# Antibody variants at the C2 domain of TPTE2

The target was the C2 tensin-type domain of human phosphatidylinositol 3,4,5-trisphosphate 3-phosphatase TPTE2.

Target sequence: RRILFIKRFIIYSIRGDVCDLKVQVVMEKKVVFSSTSLGNCSILHDIETDKILINVYDGPPLYDDVKVQFFSSNLPKYYDNCPFFFWFNTSFIQNNRLCLPRNELDNPHKQKAWKIYPPEFAVEILFGEK

Starting antibody Fv, numbered sequentially along each chain: VH: QVQLQESGPGLVKPSETLSLTCTVSGFSVDFSPLHWVRQAPGKGLEWLGVIIAGVITLYNTPFTSRLTISVDTSKNQFSLKLSSVTAADTAVYYCARLYRGVIAHWGQGTLVTVSS VL: EIVLTQSPDFQSVTPKEKVTITCRASQSVSDYLHWYQQKPDQSPKLLIKHASELVSGIPSRFSGSGSGTDFTLTINSLEAEDAATYYCQQSYYEDYTFGQGTKLEIK

Backbone model:
């Protein structure tokens, strides 16, 4: 069992009309981190590069199977406000970094979800061990 | 100011590897999606591939077995390698940057001729 | 593979005329269709993004329309400097493709 802490999320190439993107981290069916809680993180929208940077303060210890899910209230009801999510296991993380292109994300909407983000869309997580 | 500049040999022999470098200024090479596009003389534009976050590569399907795109952050450069070239690979090669969701900033292009 | 078919391939035009160039996609690309201008010996220049968004610094005589499979680039009141080859490009499917190009010449 390898214990990791999320330090930063980076969302690449998000289309500008989805600027309210929020994140939740789930372990053992419980939300262990939410970007909407007061004081949990800071969020920067880098307009020049179309990136969203979420810096996590004092995040919880993560281990084994972890689900990360993203939400936006600026979506049609069909998406149930969740355009994509993914799972990872902390034991498979190399170099304290996870980078997932859009086609490696779990999304129940498949090609319809592509209207929200282009092929260059990706999610990156930077981890720490403390 | 954002600038991209291609460099590399103008002449490559058939069956060898075409290797080009794009030097980037005005931003870090691993912060923006970076593309390669080529144009054979008198022909249209052909997308080759993109590198995202310095590590994720997407290659146009016909090129997946021959193409490598990589980044050298210490030199603020990214590169193209295309193996086993033929005369059909003769083209002007452009590096380009994604900006606000679209390929918008282009280098000046460099002609590579594949000939014995 | 998404094929983008432009029409016409070539057009000889008089200044001040309205010019229309079409781009048809073999499958829907939503609004992920972009237009570029390329003059001889120059890099492509982005004109229109996402079907209809005029890029900053591009003259207002250029406009774009369409969605899904049928797209149009319009030049209202052509200027002499608009002589160039025009390409559409889709970025909805990851193997990005360009149309074959439309060459405009001044009479």
């Amino acid at each position: 069992r390898r214990i990791l802490f999320i330090k930063r999320f980076i969302i690449y190439s998000i289309r500008g009309d989805v600027c309210d993107l929020k994140v939740q981290v789930v372990m053992e069916k419980k939300v262990v981190f939410s970007s909407t809680s007061l004081g949990n993180c800071s969020i920067l929208h880098d307009i020049e590069t179309d990136k969203i940077l979420i810096n996590v303060y004092d995040g919880p210890p993560l281990y084994d199977d972890v689900k990360v899910q993203f939400f936006s209230s600026n979506l049609p009801k069909y998406y149930d406000n969740c355009p994509f999510f993914f799972w990872f296991n902390t034991s498979f993380i190399q170099n304290n970094r996870l980078c997932l292109p859009r086609n490696e994300l779990d999304n129940p909407h498949k090609q319809k979800a592509w209207k929200i983000y282009p092929p260059e869309f990706a999610v990156e997580i930077l981890f720490g061990e403390k | 100011q954002v600038q991209l500049q291609e460099s590399g040999p103008g002449l490559v022999k058939p069956s060898e590897t075409l290797s080009l470098t794009c030097t980037v200024s005005g931003f870090s090479v691993d912060f923006s999606p970076l593309h390669w596009v080529r144009q054979a003389p008198g022909k249209g534009l052909e997308w080759l591939g993109v590198i995202i976050a310095g590590v994720i590569t997407l290659y146009n399907t016909p090129f997946t077995s021959r193409l490598t795109i990589s980044v050298d952050t210490s030199k603020n450069q990214f590169s193209l390698k295309l193996s086993s070239v033929t005369a059909a690979d003769t083209a002007v090669y452009y590096c380009a940057r994604l900006y606000r969701g679209v390929i918008a900033h282009w280098g000046q292009g460099t002609l590579v001729t594949v000939s014995s | 593979e998404i094929v983008l078919t432009q029409s016409p391939d070539f057009q000889s035009v008089t200044p001040k005329e309205k010019v229309t160039i079409t781009c048809r996609a073999s499958q829907s690309v939503s609004d992920y269709l972009h237009w570029y201008q390329q003059k001889p010996d120059q890099s492509p220049k982005l004109l229109i993004k996402h079907a209809s968004e005029l890029v900053s610094g591009i003259p207002s005589r250029f406009s774009g329309s369409g969605s899904g499979t049928d797209f149009t680039l319009t030049i209202n009141s052509l200027e002499a400097e608009d002589a160039a080859t025009y390409y559409c490009q889709q970025s909805y499917y990851e193997d990005y493709t360009f149309g074959q190009g439309t060459k405009l010449e001044i009479k």

Nothing here was measured in a binding experiment; both the structures and the outcomes were computed predictions.

## Light-chain CDR1 and CDR3

The first design had aspartate in place of light-chain Tyr32, which had rested against target Arg15 and Lys115 and hydrogen-bonded to the Lys115 backbone. It was probably disfavored by the calculation, and the start remained the running best. The aspartate formed a salt bridge with Arg15 but lost Lys115, suggesting that a charge pair did not repay the loss of a ring spanning both residues.

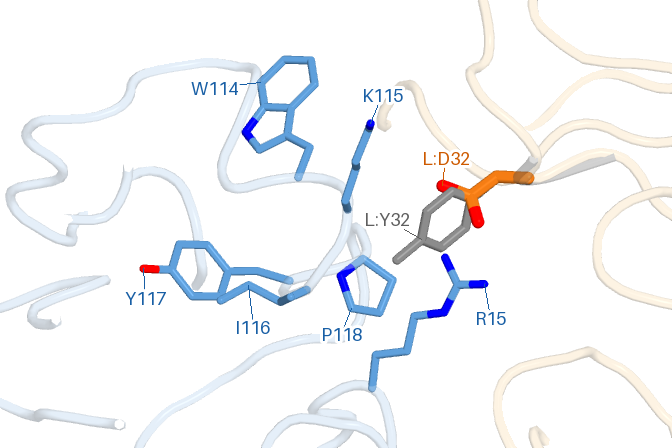
Aspartate (orange) in place of light-chain Tyr32 (gray), with target residues including Arg15 and Lys115 in blue. Here and below, any dashes link polar atoms that lie close in one sampled model; some don't hold up in repeat predictions, and the text doesn't count them.

Next came isoleucine in place of light-chain Tyr92, which had lain against target Trp114 and Lys115 and hydrogen-bonded to the Gln111 backbone. The calculation disfavored it, and tyrosine stayed. Isoleucine still touched Trp114 and made a backbone hydrogen bond to target Arg102, but no longer engaged Lys115 or Gln111. A short, branched side chain probably covered this helical patch less well than a ring.

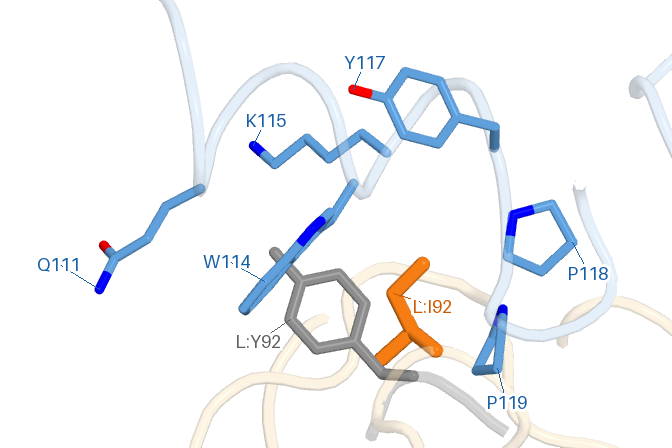
Isoleucine in place of light-chain Tyr92, with target Gln111, Trp114 and Lys115.

Arginine in place of light-chain Tyr96 changed a residue that had touched target Pro119 and Glu120 and hydrogen-bonded to the latter. The calculation had no clear preference, so the running best stood. Arginine kept the Pro119 contact and formed a salt bridge with Glu120, but heavy-chain His35 and Leu58 lost their packing against this pair. The gains and losses may have canceled.

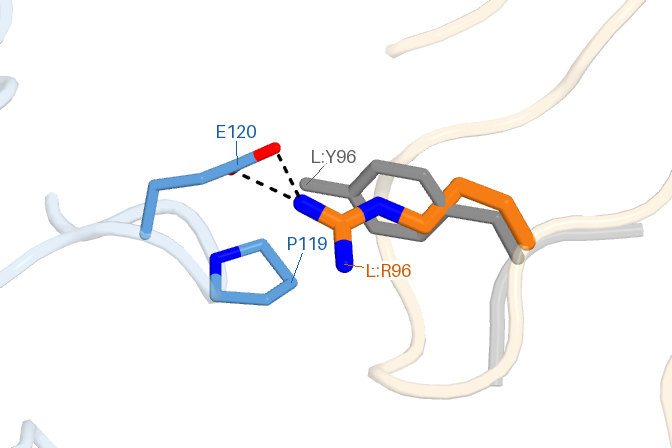
Arginine in place of light-chain Tyr96, with target Pro119 and Glu120.

## In and around heavy-chain CDR3 and CDR1

Tyrosine went in place of heavy-chain Leu98, which had leaned on target Glu120. This design was favored by the calculation and became the running best. Tyrosine preserved that contact, reached target Ser13 and hydrogen-bonded to target Asp50. The longer side chain probably filled space that leucine had left open, with a hydroxyl suited to the polar surroundings.

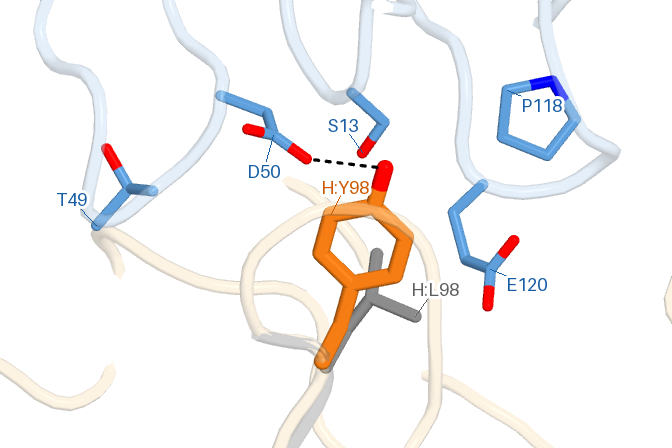
Tyrosine in place of heavy-chain Leu98, with target Ser13, Asp50 and Glu120.

On that background, serine was tried in place of heavy-chain Arg97, which had only grazed target Thr49. The replacement was neither favored nor disfavored and was not kept. Serine made no lasting contact with the target, while heavy-chain Ser32 settled against Thr49. The arginine had apparently contributed little to the interface.

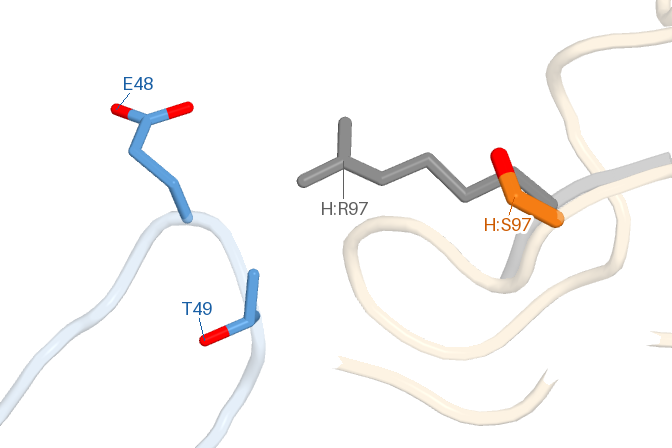
Serine in place of heavy-chain Arg97, with target Glu48 and Thr49.

Another design carried leucine in place of heavy-chain Asp30, a residue just within reach of target Tyr12. It came out level with the running best, which stayed unchanged. Leucine was similarly peripheral, so its hydrophobic side chain probably found little to bury against. Heavy-chain Tyr98 and Gly101 lost their hydrogen bonds to target Asp50 at no evident net cost.

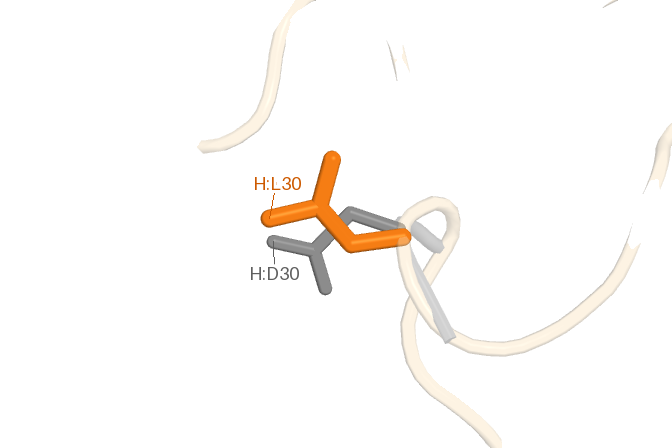
Leucine in place of heavy-chain Asp30, with no target residue near enough to be drawn.

Asparagine in place of heavy-chain Tyr99 removed a ring that had rested on target Glu48. The calculation was indifferent, and tyrosine was retained. Asparagine scarcely reached Glu48, which suggested that the ring's packing was dispensable, although new light-chain contacts with target Asn103 and Gln111 may have compensated.

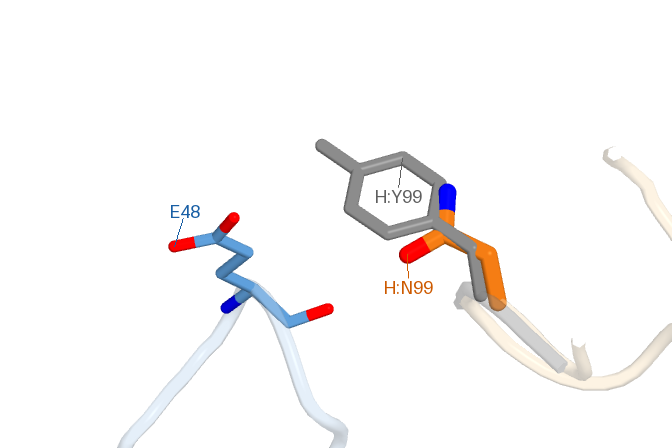
Asparagine in place of heavy-chain Tyr99, with target Glu48.

## Around target Glu120 and Lys51

Glutamine was tried in place of light-chain Tyr96, the ring that sat against target Pro119 and Glu120 and hydrogen-bonded to the glutamate. The calculation favored this design, making it the running best. Glutamine kept a hydrogen bond to Glu120 without the ring's packing. Elsewhere, light-chain Glu94 met target Asn103, and heavy-chain Tyr98 lost its bond to target Asp50. A compact donor may have fitted beside Glu120 more easily than either tyrosine or arginine.

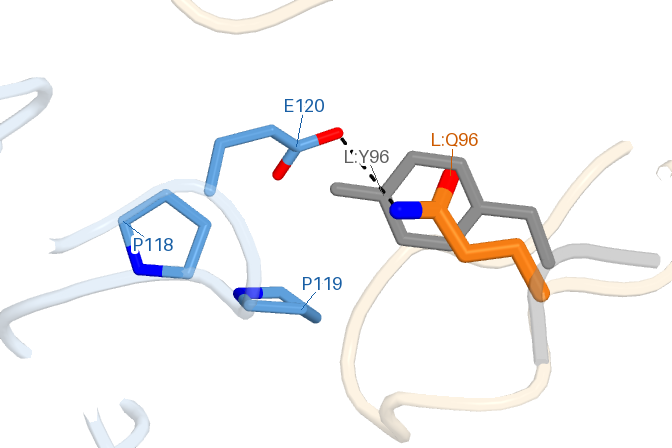
Glutamine in place of light-chain Tyr96, with target Pro118, Pro119 and Glu120.

The next replacement was aspartate in place of heavy-chain Phe31, which by then only brushed target Thr49 and Lys51. Slightly favored by the calculation, it was carried forward. Aspartate lay against Thr49 and formed a salt bridge with Lys51. A polar residue probably suited these neighbors better than a poorly buried hydrophobic ring.

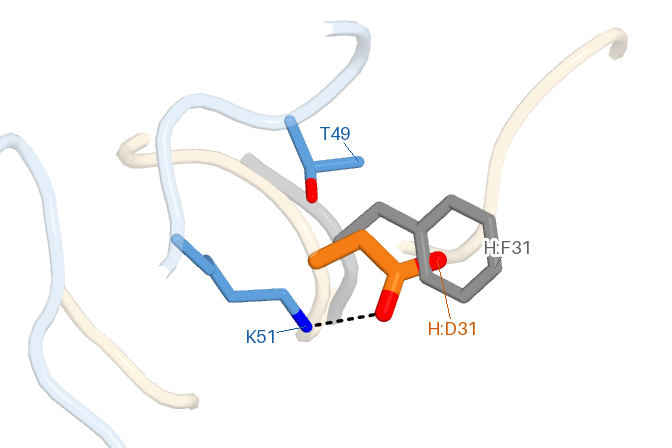
Aspartate in place of heavy-chain Phe31, with target Thr49 and Lys51.

Histidine then went in place of heavy-chain Asp31, the new partner of target Thr49 and Lys51. The calculation hardly separated the two designs, and aspartate stayed. Histidine made only marginal contact with either residue. The earlier small gain may therefore have owed more to exchanging phenylalanine for something polar than to the salt bridge itself.

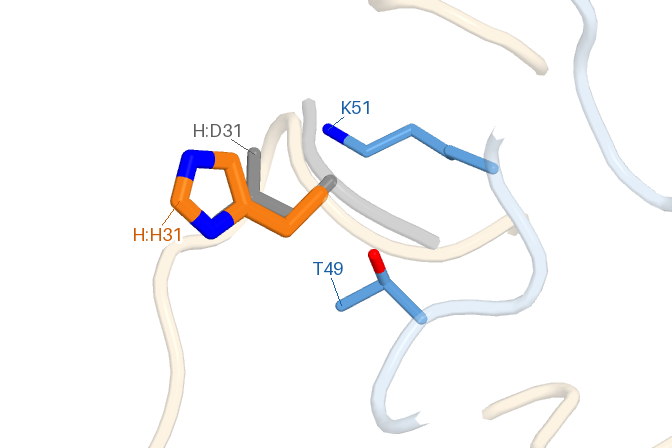
Histidine in place of heavy-chain Asp31, with target Thr49 and Lys51.

## The two CDR3 loops

Phenylalanine in place of light-chain Tyr92 removed the hydroxyl from a residue that had touched target Trp114 and Lys115 and hydrogen-bonded to Arg102 and Gln111. The result was essentially unchanged, as was the running best. The ring's packing and the backbone bond to Arg102 survived, while the bond to the Gln111 backbone disappeared. Set beside the isoleucine design, this pointed to the ring as the useful part.

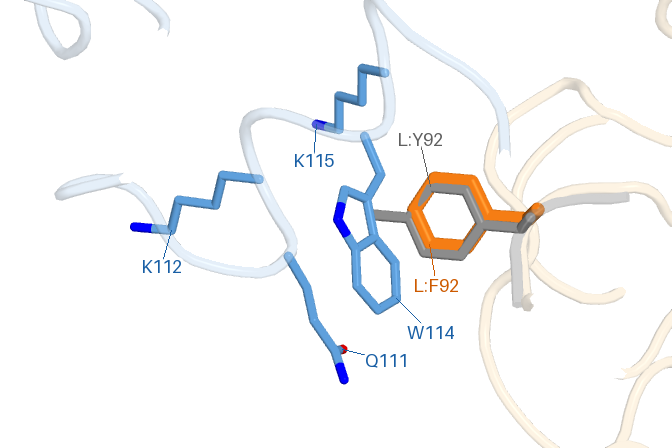
Phenylalanine in place of light-chain Tyr92, with target Gln111, Trp114 and Lys115.

Phenylalanine was also tried in place of light-chain Gln96, a hydrogen-bond donor to target Glu120. The calculation slightly disfavored it, so glutamine remained. The ring pressed against target Pro119 and Glu120 but offered the carboxylate no donor. The added packing probably made up only part of that loss.

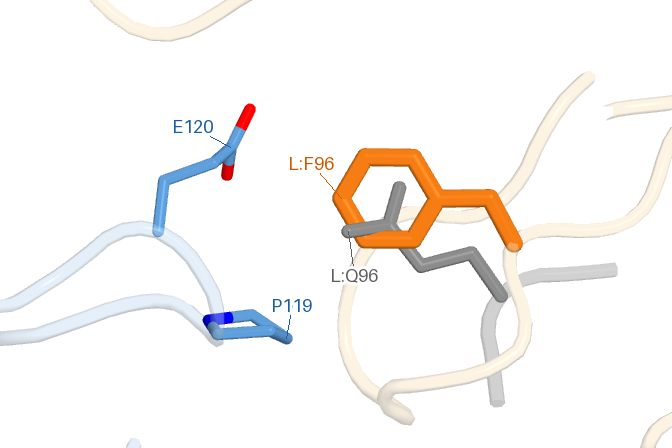
Phenylalanine in place of light-chain Gln96, with target Pro119 and Glu120.

The following design had arginine in place of heavy-chain Tyr99, which in the running best both touched and hydrogen-bonded to target Glu48. Neither favored nor disfavored, it was set aside. Arginine made a salt bridge with Glu48 and a hydrogen bond to its backbone. The cost of stripping water from both charges may have offset their attraction, at a position that had also tolerated asparagine.

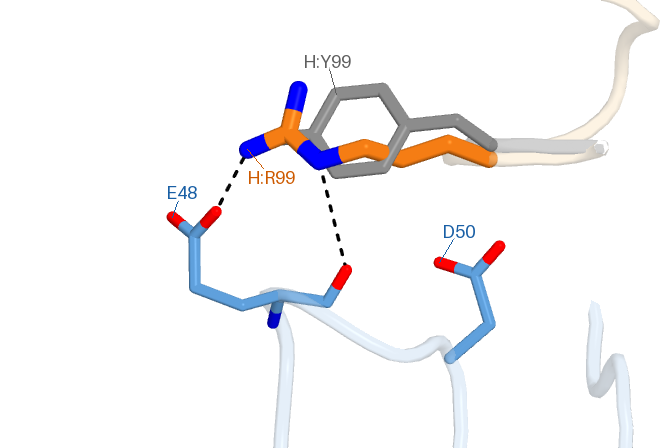
Arginine in place of heavy-chain Tyr99, with target Glu48 and Asp50.

Glutamine in place of light-chain Tyr92 exchanged the side chain that met target Gln111, Trp114 and Lys115 for a flexible amide. This design was disfavored by the calculation and was not kept. Only the backbone hydrogen bond to target Arg102 remained, and neighboring light-chain Tyr93 also lost Trp114. As with isoleucine, the likely cause was the missing aromatic surface.

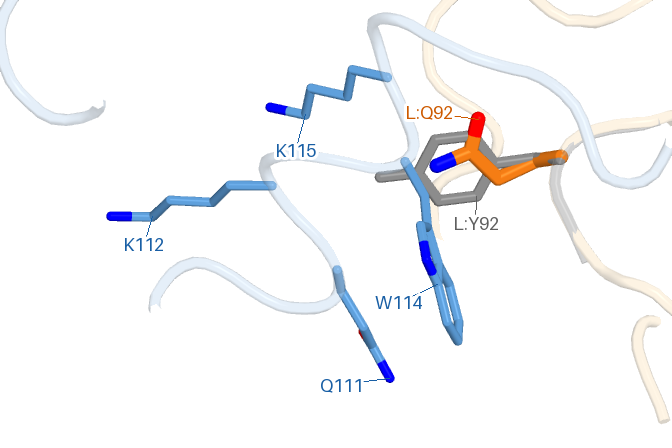
Glutamine in place of light-chain Tyr92, with target Gln111, Trp114 and Lys115.

Threonine went in place of heavy-chain Arg100, which had formed a salt bridge with target Glu48 and a backbone hydrogen bond to target Asp50. The calculation registered little difference, and arginine stayed. Threonine only skimmed the two acidic residues, and heavy-chain Tyr99 lost its hydrogen bond to Glu48. Pairing with this glutamate again seemed to count for little.

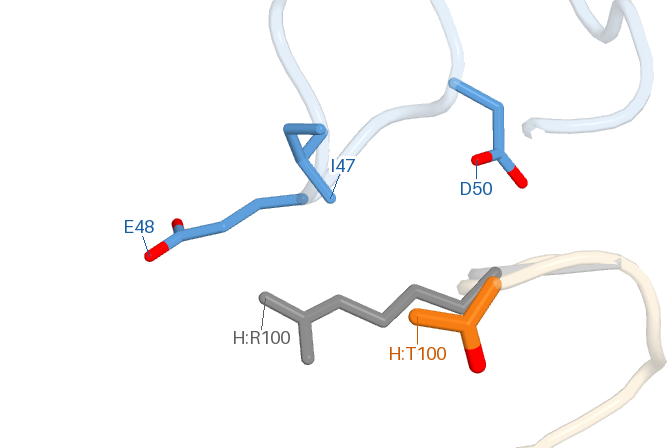
Threonine in place of heavy-chain Arg100, with target Ile47, Glu48 and Asp50.

## Heavy-chain CDR2

Glycine was tried in place of heavy-chain Ala53, which had sat against target Tyr12 and made a backbone hydrogen bond to target Arg97. The calculation disfavored the replacement, leaving the running best as it was. Glycine hardly reached Tyr12, the hydrogen bond was gone, and heavy-chain Ile56 came away from target Leu100 and Pro101. Losing the methyl group probably both reduced packing and loosened the loop.

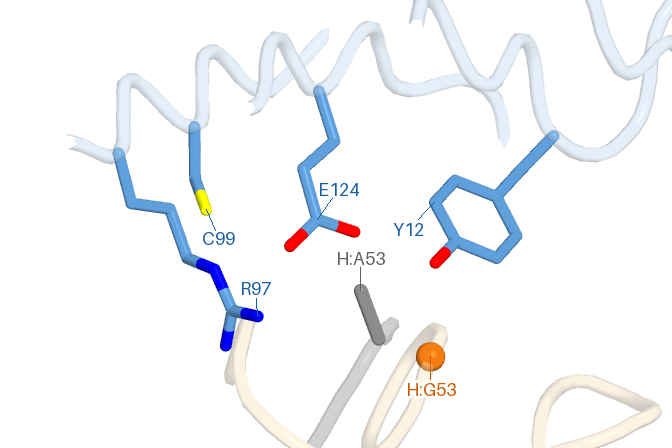
Glycine in place of heavy-chain Ala53, with target Tyr12, Arg97 and Cys99.

Tyrosine in place of heavy-chain Val55 enlarged a residue that had touched target Cys99. It was disfavored by the calculation, and valine was retained. Tyrosine lay against target Arg97 and Cys99 and hydrogen-bonded to the Cys99 backbone, so its own contacts did not explain the result. However, heavy-chain Ala53 lost its bond to target Arg97 and heavy-chain Ile56 lost target Leu100, suggesting that the ring shifted the loop.

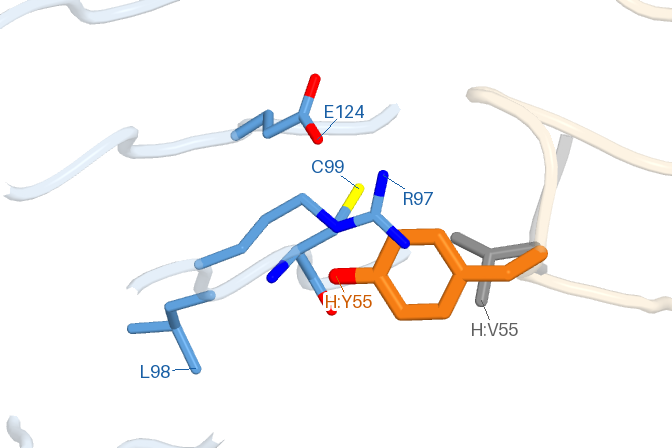
Tyrosine in place of heavy-chain Val55, with target Arg97, Leu98 and Cys99.

## The whole interface

The overall best design combined tyrosine in place of heavy-chain Leu98, glutamine in place of light-chain Tyr96 and aspartate in place of heavy-chain Phe31. The calculation favored it over the start by a wide margin, and its interface was predicted with confidence.

Final sequence: VH: QVQLQESGPGLVKPSETLSLTCTVSGFSVDDSPLHWVRQAPGKGLEWLGVIIAGVITLYNTPFTSRLTISVDTSKNQFSLKLSSVTAADTAVYYCARYYRGVIAHWGQGTLVTVSS VL: EIVLTQSPDFQSVTPKEKVTITCRASQSVSDYLHWYQQKPDQSPKLLIKHASELVSGIPSRFSGSGSGTDFTLTINSLEAEDAATYYCQQSYYEDQTFGQGTKLEIK

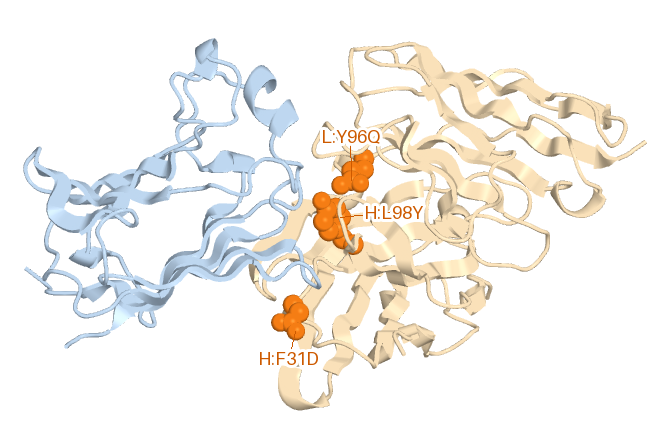
The final complex, with the target in pale blue, the antibody in pale orange and the side chains that differ from the start as orange spheres.

The predictions favored a binder that surrounded target Glu120 with packing and hydrogen-bond donors. Tyrosine at heavy-chain 98 extended that packing to target Ser13, and a compact polar glutamine did best at light-chain 96. Heavy-chain Pro33, His35 and Ile52 also contacted the glutamate but were never varied.

On either side, the predictions favored an aromatic ring at light-chain 92 against target Trp114 and Lys115, probably tyrosine at light-chain 32, and small hydrophobic side chains at heavy-chain 53 and 55 against target Tyr12 and Cys99. A polar residue at heavy-chain 31 offered a slight advantage, while heavy-chain 30, 97, 99 and 100 tolerated the replacements tried.

The changes to avoid, by these predictions, were removing the ring at light-chain 92 and probably 32, placing glycine at heavy-chain 53 or a bulky ring at 55, and, less seriously, giving up the donor at light-chain 96. An added salt bridge was not in itself a reliable route to better predicted binding.